Nanobody substitutions against a tetratricopeptide repeat family protein

The target is a tetratricopeptide repeat family protein from a hydrothermal vent metagenome: MMRAADGGHSAAQNNIGLSYLHGLGTEKDDKKAFEWFDKSANQGFSYAQSELGMLYYDGKGIDKDIKLAKNWWLTAAMQEDEYAQFNLASLMLEQDDIKQAYYWFNRAMQNKHPDAEAALKLLKENYVE

The starting nanobody, numbered sequentially along its chain, is: QVQLVETGGGLVQPGGSLRLSCTASGFIFGINIATWYRQAPGKQRELVAVIIILAGKTNYTDSVRGRFTISRDNTKNMVYLQMNSLKPEDTAVYYCNVSNSDSWGQGTQVTVSS

A model of the two together, with the target as the first chain:
Amino acid sequence: MMRAADGGHSAAQNNIGLSYLHGLGTEKDDKKAFEWFDKSANQGFSYAQSELGMLYYDGKGIDKDIKLAKNWWLTAAMQEDEYAQFNLASLMLEQDDIKQAYYWFNRAMQNKHPDAEAALKLLKENYVE
Amino acid sequence: QVQLVETGGGLVQPGGSLRLSCTASGFIFGINIATWYRQAPGKQRELVAVIIILAGKTNYTDSVRGRFTISRDNTKNMVYLQMNSLKPEDTAVYYCNVSNSDSWGQGTQVTVSS
């Protein structure tokens, strides 16, 4: 329930953020999505940290900030969140840090991210270390 | 649930160009890959091109490399396949797909014939 989220239950806060982000049972509201993800992420909930990283990366509900996106994705990735690991790896590849991209795509694959194997194949075919 | 719509196919002469579009409704492009496949009559569906959406990195099957370009428009949730220097062997129904899709769209027919 929404009251559990107000009481600090991080998974409930994350679900409220998703509802505002996608307009599920409410009007879409990127700023409210950001606020709820921010509450959940600051309690250590890795899925919310991953979502917060994406919002900073896209400038959705908050001004774009690649450094904060990276920091939130790293925080979630250190908790073995495969989606954050995949996104962090993708950012590293975008920034031409091929070694870190390999590292984090491998971690995402070990944690069963559905796209990690395809990403590693693409990286191996285009880059040799 | 993802809804996939492919457009832009048609009849074209050898050496011509076409631009295919893939619209993915109900899908957020941030953490996924997108692909184009094609299926010629009597053949299995084959991979043509792939893009890692966030990184913008691409790859292609050898028969289209240098002639086809996959790209994205994150603001419109669209993926494109620019096909140049078309050959009769490129004749097929072309399909897009995104990660976690269990179904295929209707595809778009590309016919290369003089």

All structures and outcomes here are computed predictions, and none comes from an experiment.

1. With I33L in CDR1 and K57L in CDR2, the nanobody is expected to be a much stronger binder. The starting design has no reliable placement on the target, and this one does. Binder L33 rests against target D115 and A118, with a backbone hydrogen bond to D115. Binder L57 lies among target L93, L122, L123, N126 and Y127, a largely hydrophobic patch that plausibly suits leucine better than lysine. The credit cannot be divided, and both substitutions go into the incumbent.

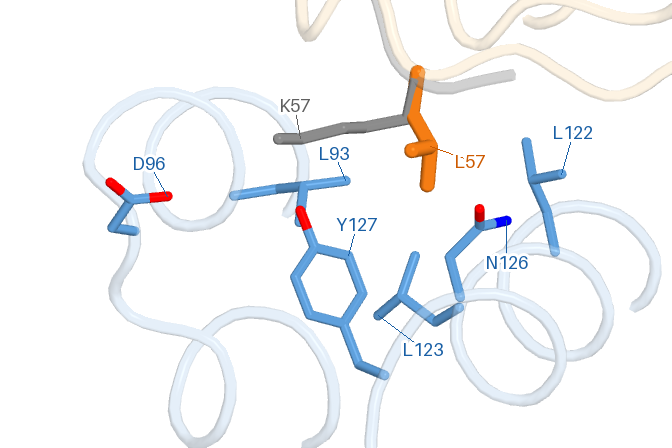
K57L beside target L93, D96, L122, L123, N126 and Y127, with the old side chain gray, the new one orange and target residues blue. Here and below, any dashes link polar atoms that lie close in one sampled model; a bond that most other predictions lack is treated as absent in the text.

2. The CDR1 pair I28D and L33E is strongly disfavored by the calculation, and the complex loses its defined arrangement. Binder I28 only grazes target E51, while L33 sits against target D115 and A118. Both substitutions therefore bring a negative charge near an acidic residue. Repulsion is a reasonable inference, though either site could be responsible.

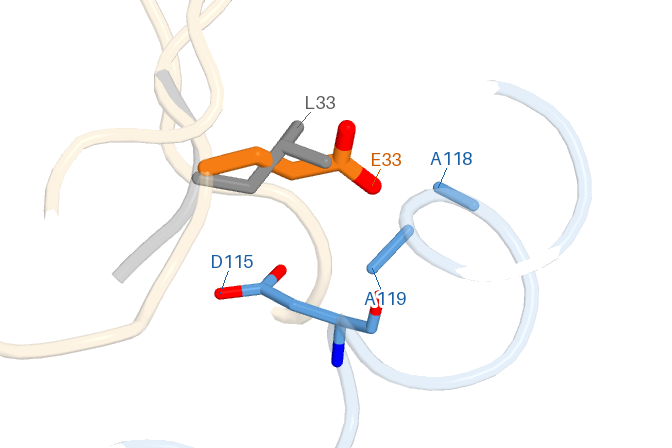
L33E with target D115, A118 and A119, the two designs superimposed.

3. L54G, in CDR2, is expected to make a far weaker binder. The incumbent's leucine nestles among target Y57, W73, S90 and L91, and with glycine the nanobody no longer docks convincingly. Removing the side chain gives up that aromatic and aliphatic packing and may also loosen the loop. This single substitution marks L54 as a likely anchor.

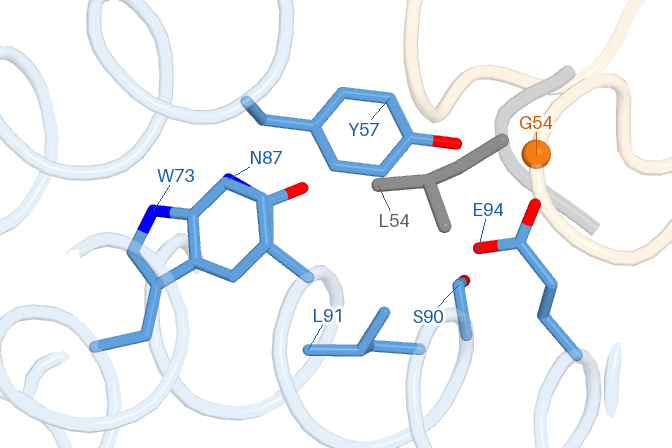
L54G with target Y57, W73, N87, S90, L91 and E94.

4. I28L leaves the predicted binding about where it was. The binder's isoleucine brushes target E51, and the leucine brushes target H22 instead. Neither is much engaged, so exchanging one hydrophobic shape for another seems to matter little here. The incumbent keeps I28.

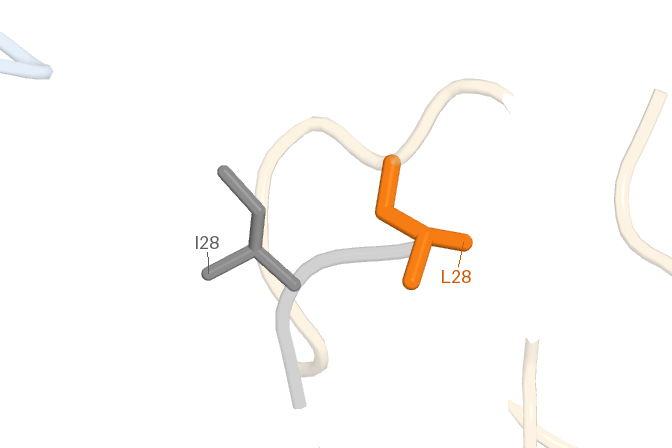
I28L with the two designs superimposed and no target residue near enough to be drawn.

5. The calculation heavily disfavors I31E in CDR1 combined with L57K, and finds no dependable binding mode. Binder I31 has no lasting contact to lose, although a new charge there could still be costly. Restoring lysine at 57 removes the leucine that covers target L93, L122 and L123. That fits the starting design's poor showing, but the glutamate's share is unknown.

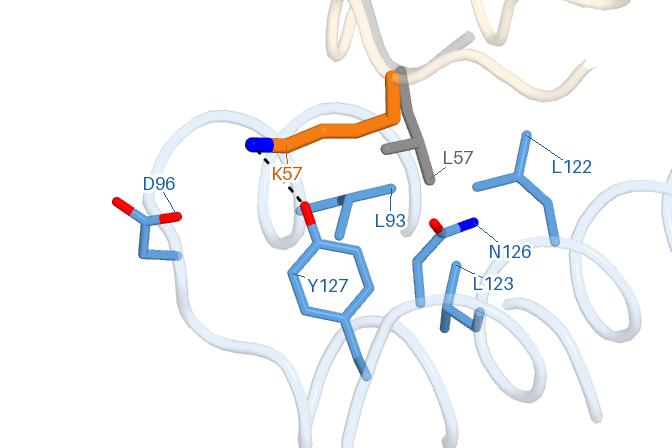
L57K with target L93, D96, L122, L123, N126 and Y127.

6. Combining L57G with S99G in CDR3 gives what is expected to be a much weaker binder, again without a settled position. Binder S99 makes only glancing contact with target P114 and D115, whereas L57 is well packed against the patch around target L93 and L122. Emptying that patch seems the likelier cause, though two new glycines may also make the loops too flexible.

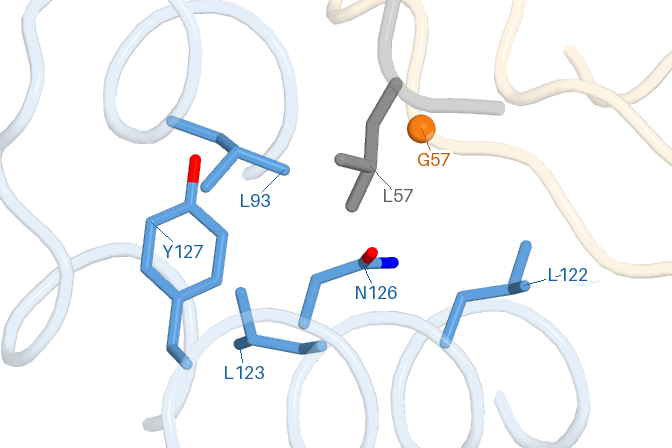
L57G with target L93, L122, L123, N126 and Y127.

7. I28Y together with L33R is neither favored nor disfavored by the calculation. Binder Y28 leans on target H22 and makes a backbone hydrogen bond to it. R33 forms a salt bridge with target D115, but gives up leucine's backbone hydrogen bond and its contact with A118. Elsewhere, binder F27 reaches target L18, and binder N32 and S99 engage D115, while binder A55 leaves target L93. The gains and losses apparently cancel, and neither substitution is kept.

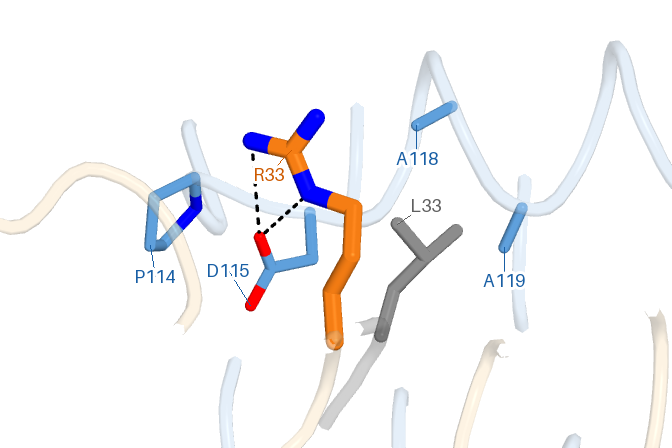
L33R with target P114, D115, A118 and A119.

8. On its own, L57H is expected to yield a far weaker binder. Leucine's contacts with target L93, L122, L123, N126 and Y127 give way to an uncertain placement of the whole nanobody. Histidine's polar ring is probably a poor cover for the target's leucines, and too short to reach polar partners beyond them.

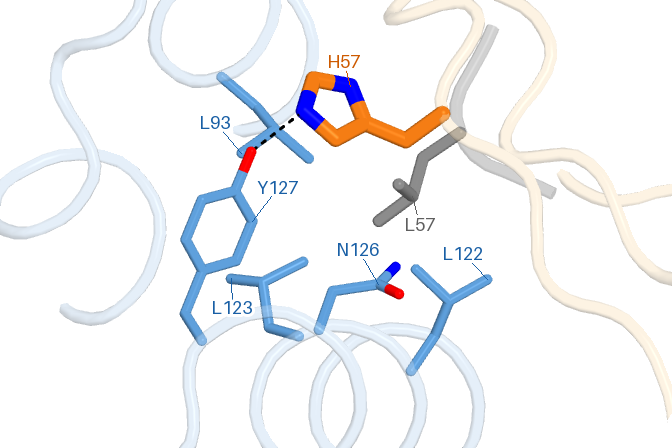
L57H with target L93, L122, L123, N126 and Y127.

9. L33Y plus I52D in CDR2 is sharply disfavored, with no credible complex predicted. Binder I52 normally lies against target A119 and L122, where aspartate would have to bury a charge on a nonpolar surface. Tyrosine at 33 may also be too bulky for the space by target D115 and A118. Either problem could be enough.

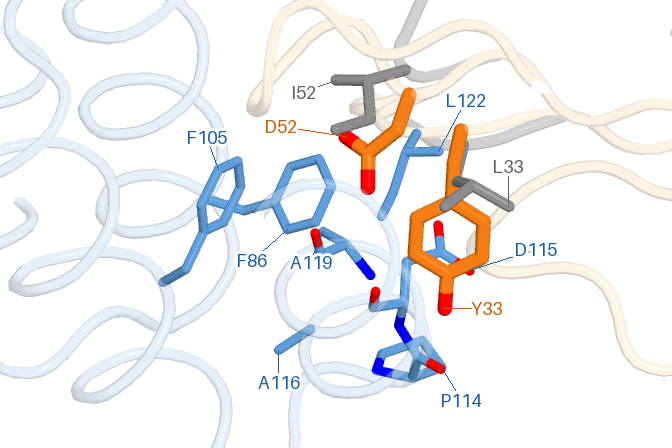
I52D and L33Y with target F86, F105, D115, A119 and L122, the two designs superimposed.

10. A much weaker binder is expected from the CDR2 pair L54N and N59H, which leaves the docking unresolved. Asparagine at 54 puts a polar amide where leucine contacts target Y57, W73, S90 and L91. Binder N59, meanwhile, lies against target L122 and hydrogen bonds to E125, a geometry histidine may not reproduce. The result agrees with the sensitivity of 54 in trial 3, but says little about 59 alone.

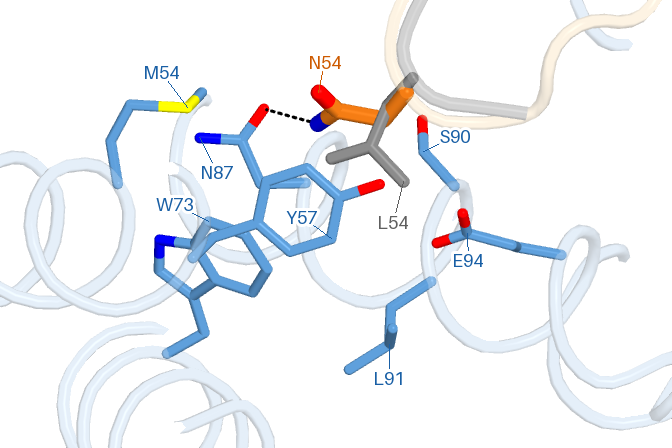
L54N with target M54, Y57, W73, N87, S90, L91 and E94.

11. L57F makes no appreciable difference to the predicted binding. The binder's phenylalanine keeps the contacts with target L93, L122, N126 and Y127, and misses only L123. A ring evidently fits here, which suggests that histidine's trouble in trial 8 is polarity more than shape. L57 stays in the incumbent.

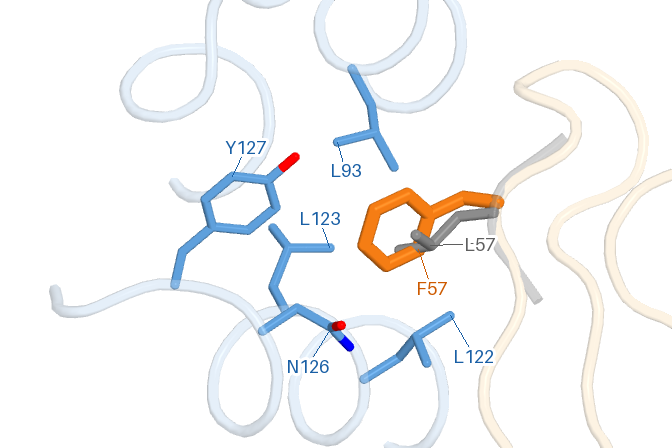
L57F with target L93, L122, L123, N126 and Y127.

12. The calculation strongly disfavors L33W with L57Y and cannot place the variant with any certainty. Both replace well-packed leucines, one by target D115 and A118 and the other in the L93 and L122 patch. Since phenylalanine is tolerated at 57, suspicion falls on the bulk of tryptophan at 33, although tyrosine's extra hydroxyl may also be unwelcome.

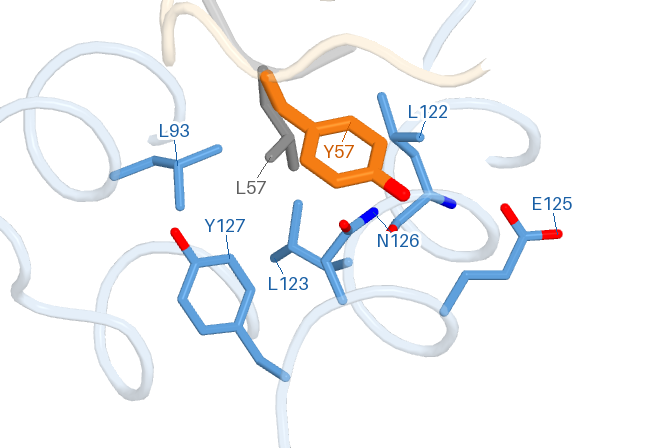
L57Y with target L93, L122, L123, E125, N126 and Y127, the two designs superimposed.

13. I31L with L57R is expected to be a stronger binder. Where binder I31 had no consistent partner, L31 meets target M54, W73 and N87. R57 still lies along target L93, hydrogen bonds to its backbone and to Y127, and forms a salt bridge with D96. Binder A55 gains contact with target E94, while L33 loses its backbone hydrogen bond to target D115. Arginine's long stem and branched polar tip may serve both the patch and its rim in a way lysine and histidine do not, but L31 could account for some or all of the gain. Both are carried into the incumbent.

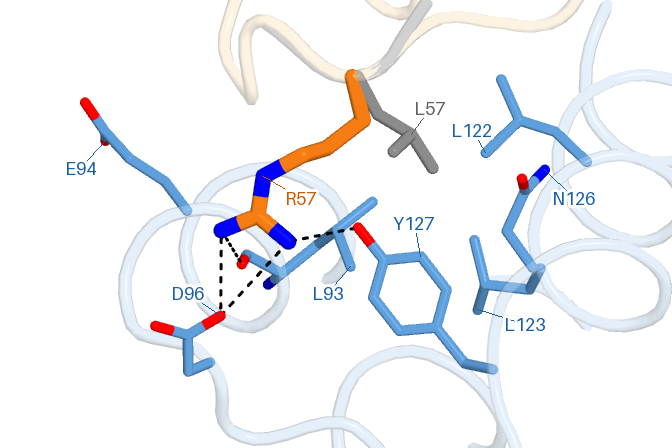
L57R with target L93, E94, D96, L122, L123, N126 and Y127.

14. G30H, in CDR1, is favored by the calculation and joins the incumbent. The glycine has no persistent contact, whereas the histidine rests on target Y83. Nearby, binder N32 now lies against target F86 and hydrogen bonds to N87 and H113, although binder L31 loses target M54. Replacing a flexible glycine may settle the loop, so the benefit could come as much through N32 as through the new ring.

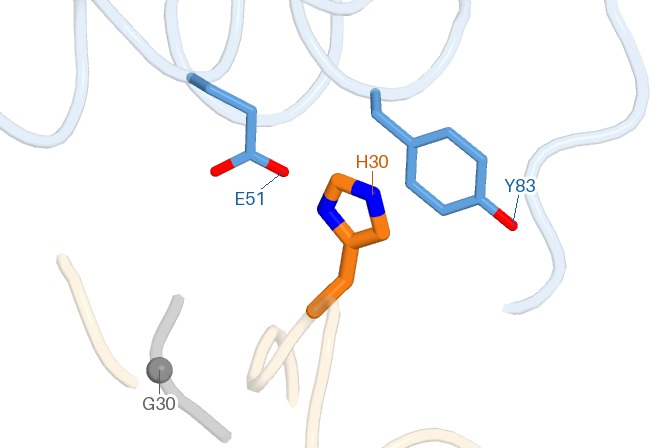
G30H with target E51 and Y83, the two designs superimposed.

15. The variant carrying F29Y, also in CDR1, is expected to be a stronger binder and becomes the incumbent. Binder F29 contacts target L18, while Y29 only skims target E51, so the residue's own contacts do not explain the gain. Its neighbors shift: binder H30 moves from target Y83 to M54, L33 adds target A119, and A55 loses target S90. A better seating of CDR1 is one possible reading.

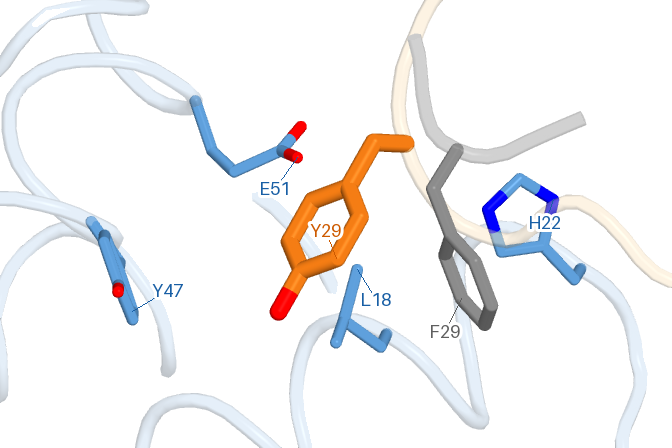
F29Y with target L18, H22, Y47 and E51.

16. L33V and I52V together are heavily disfavored, though the nanobody still docks. Binder V33 keeps target D115 and picks up F86, but loses A118 and A119. V52 keeps target A119 and no longer reaches F105 or L122. Binder N32 gains contact with target D115 but loses its hydrogen bond to H113. Each valine is only one carbon smaller than the residue it replaces, yet the pair seems to leave this surface underfilled. Neither is kept.

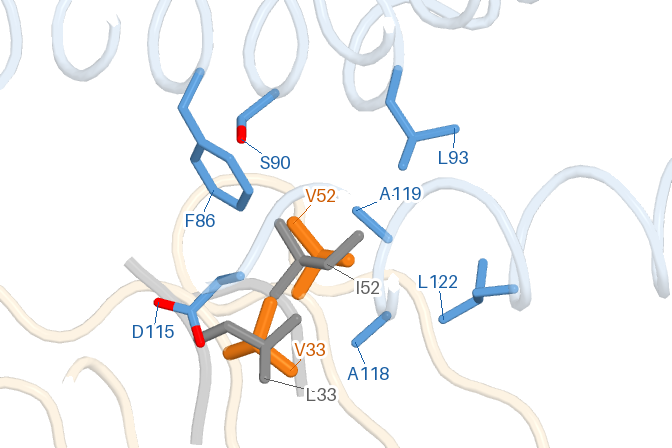
I52V and L33V with target F86, S90, L93, D115, A118, A119 and L122.

The best design overall is the incumbent from trial 15, which differs from the start by F29Y, G30H, I31L, I33L and K57R. It has a confidently modelled interface and is expected to be a far stronger binder than the starting nanobody.

Its sequence is: QVQLVETGGGLVQPGGSLRLSCTASGFIYHLNLATWYRQAPGKQRELVAVIIILAGRTNYTDSVRGRFTISRDNTKNMVYLQMNSLKPEDTAVYYCNVSNSDSWGQGTQVTVSS

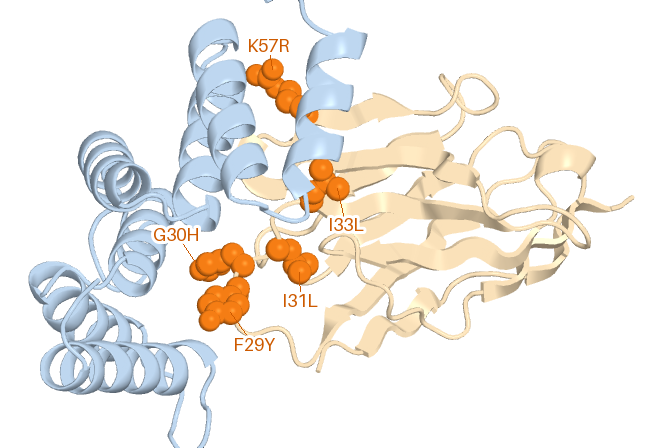
The whole final complex, with the target pale blue, the binder pale orange and the side chains that differ from the start as orange spheres.

Against this target, the predictions favor an interface carried by CDR1 and CDR2, with CDR3 adding little beyond binder N100 on target P114. At its center they favor well-fitted aliphatic side chains: binder L54 against target Y57, W73, S90 and L91, I52 against target F105, A119 and L122, and L33 against target D115, A118 and A119. Position 57 can cover target L93 with leucine or phenylalanine, but the preferred design, which also carries L31, uses arginine to reach target D96 and Y127 as well.

Around that center the predictions favor polar residues with partners. In the final model, binder H30 hydrogen bonds to target E51, N32 to target N87 and H113, and N59 to target E125 and N126. Tyrosine is preferred to phenylalanine at 29, while 28 tolerates other large uncharged side chains.

The clearest things to avoid are glycine at 54 and histidine at 57. On the weaker evidence of paired substitutions, the predictions also argue against acidic residues at 28, 31, 33 and 52, large aromatics at 33, asparagine at 54, lysine or glycine at 57, and shrinking 33 and 52 together.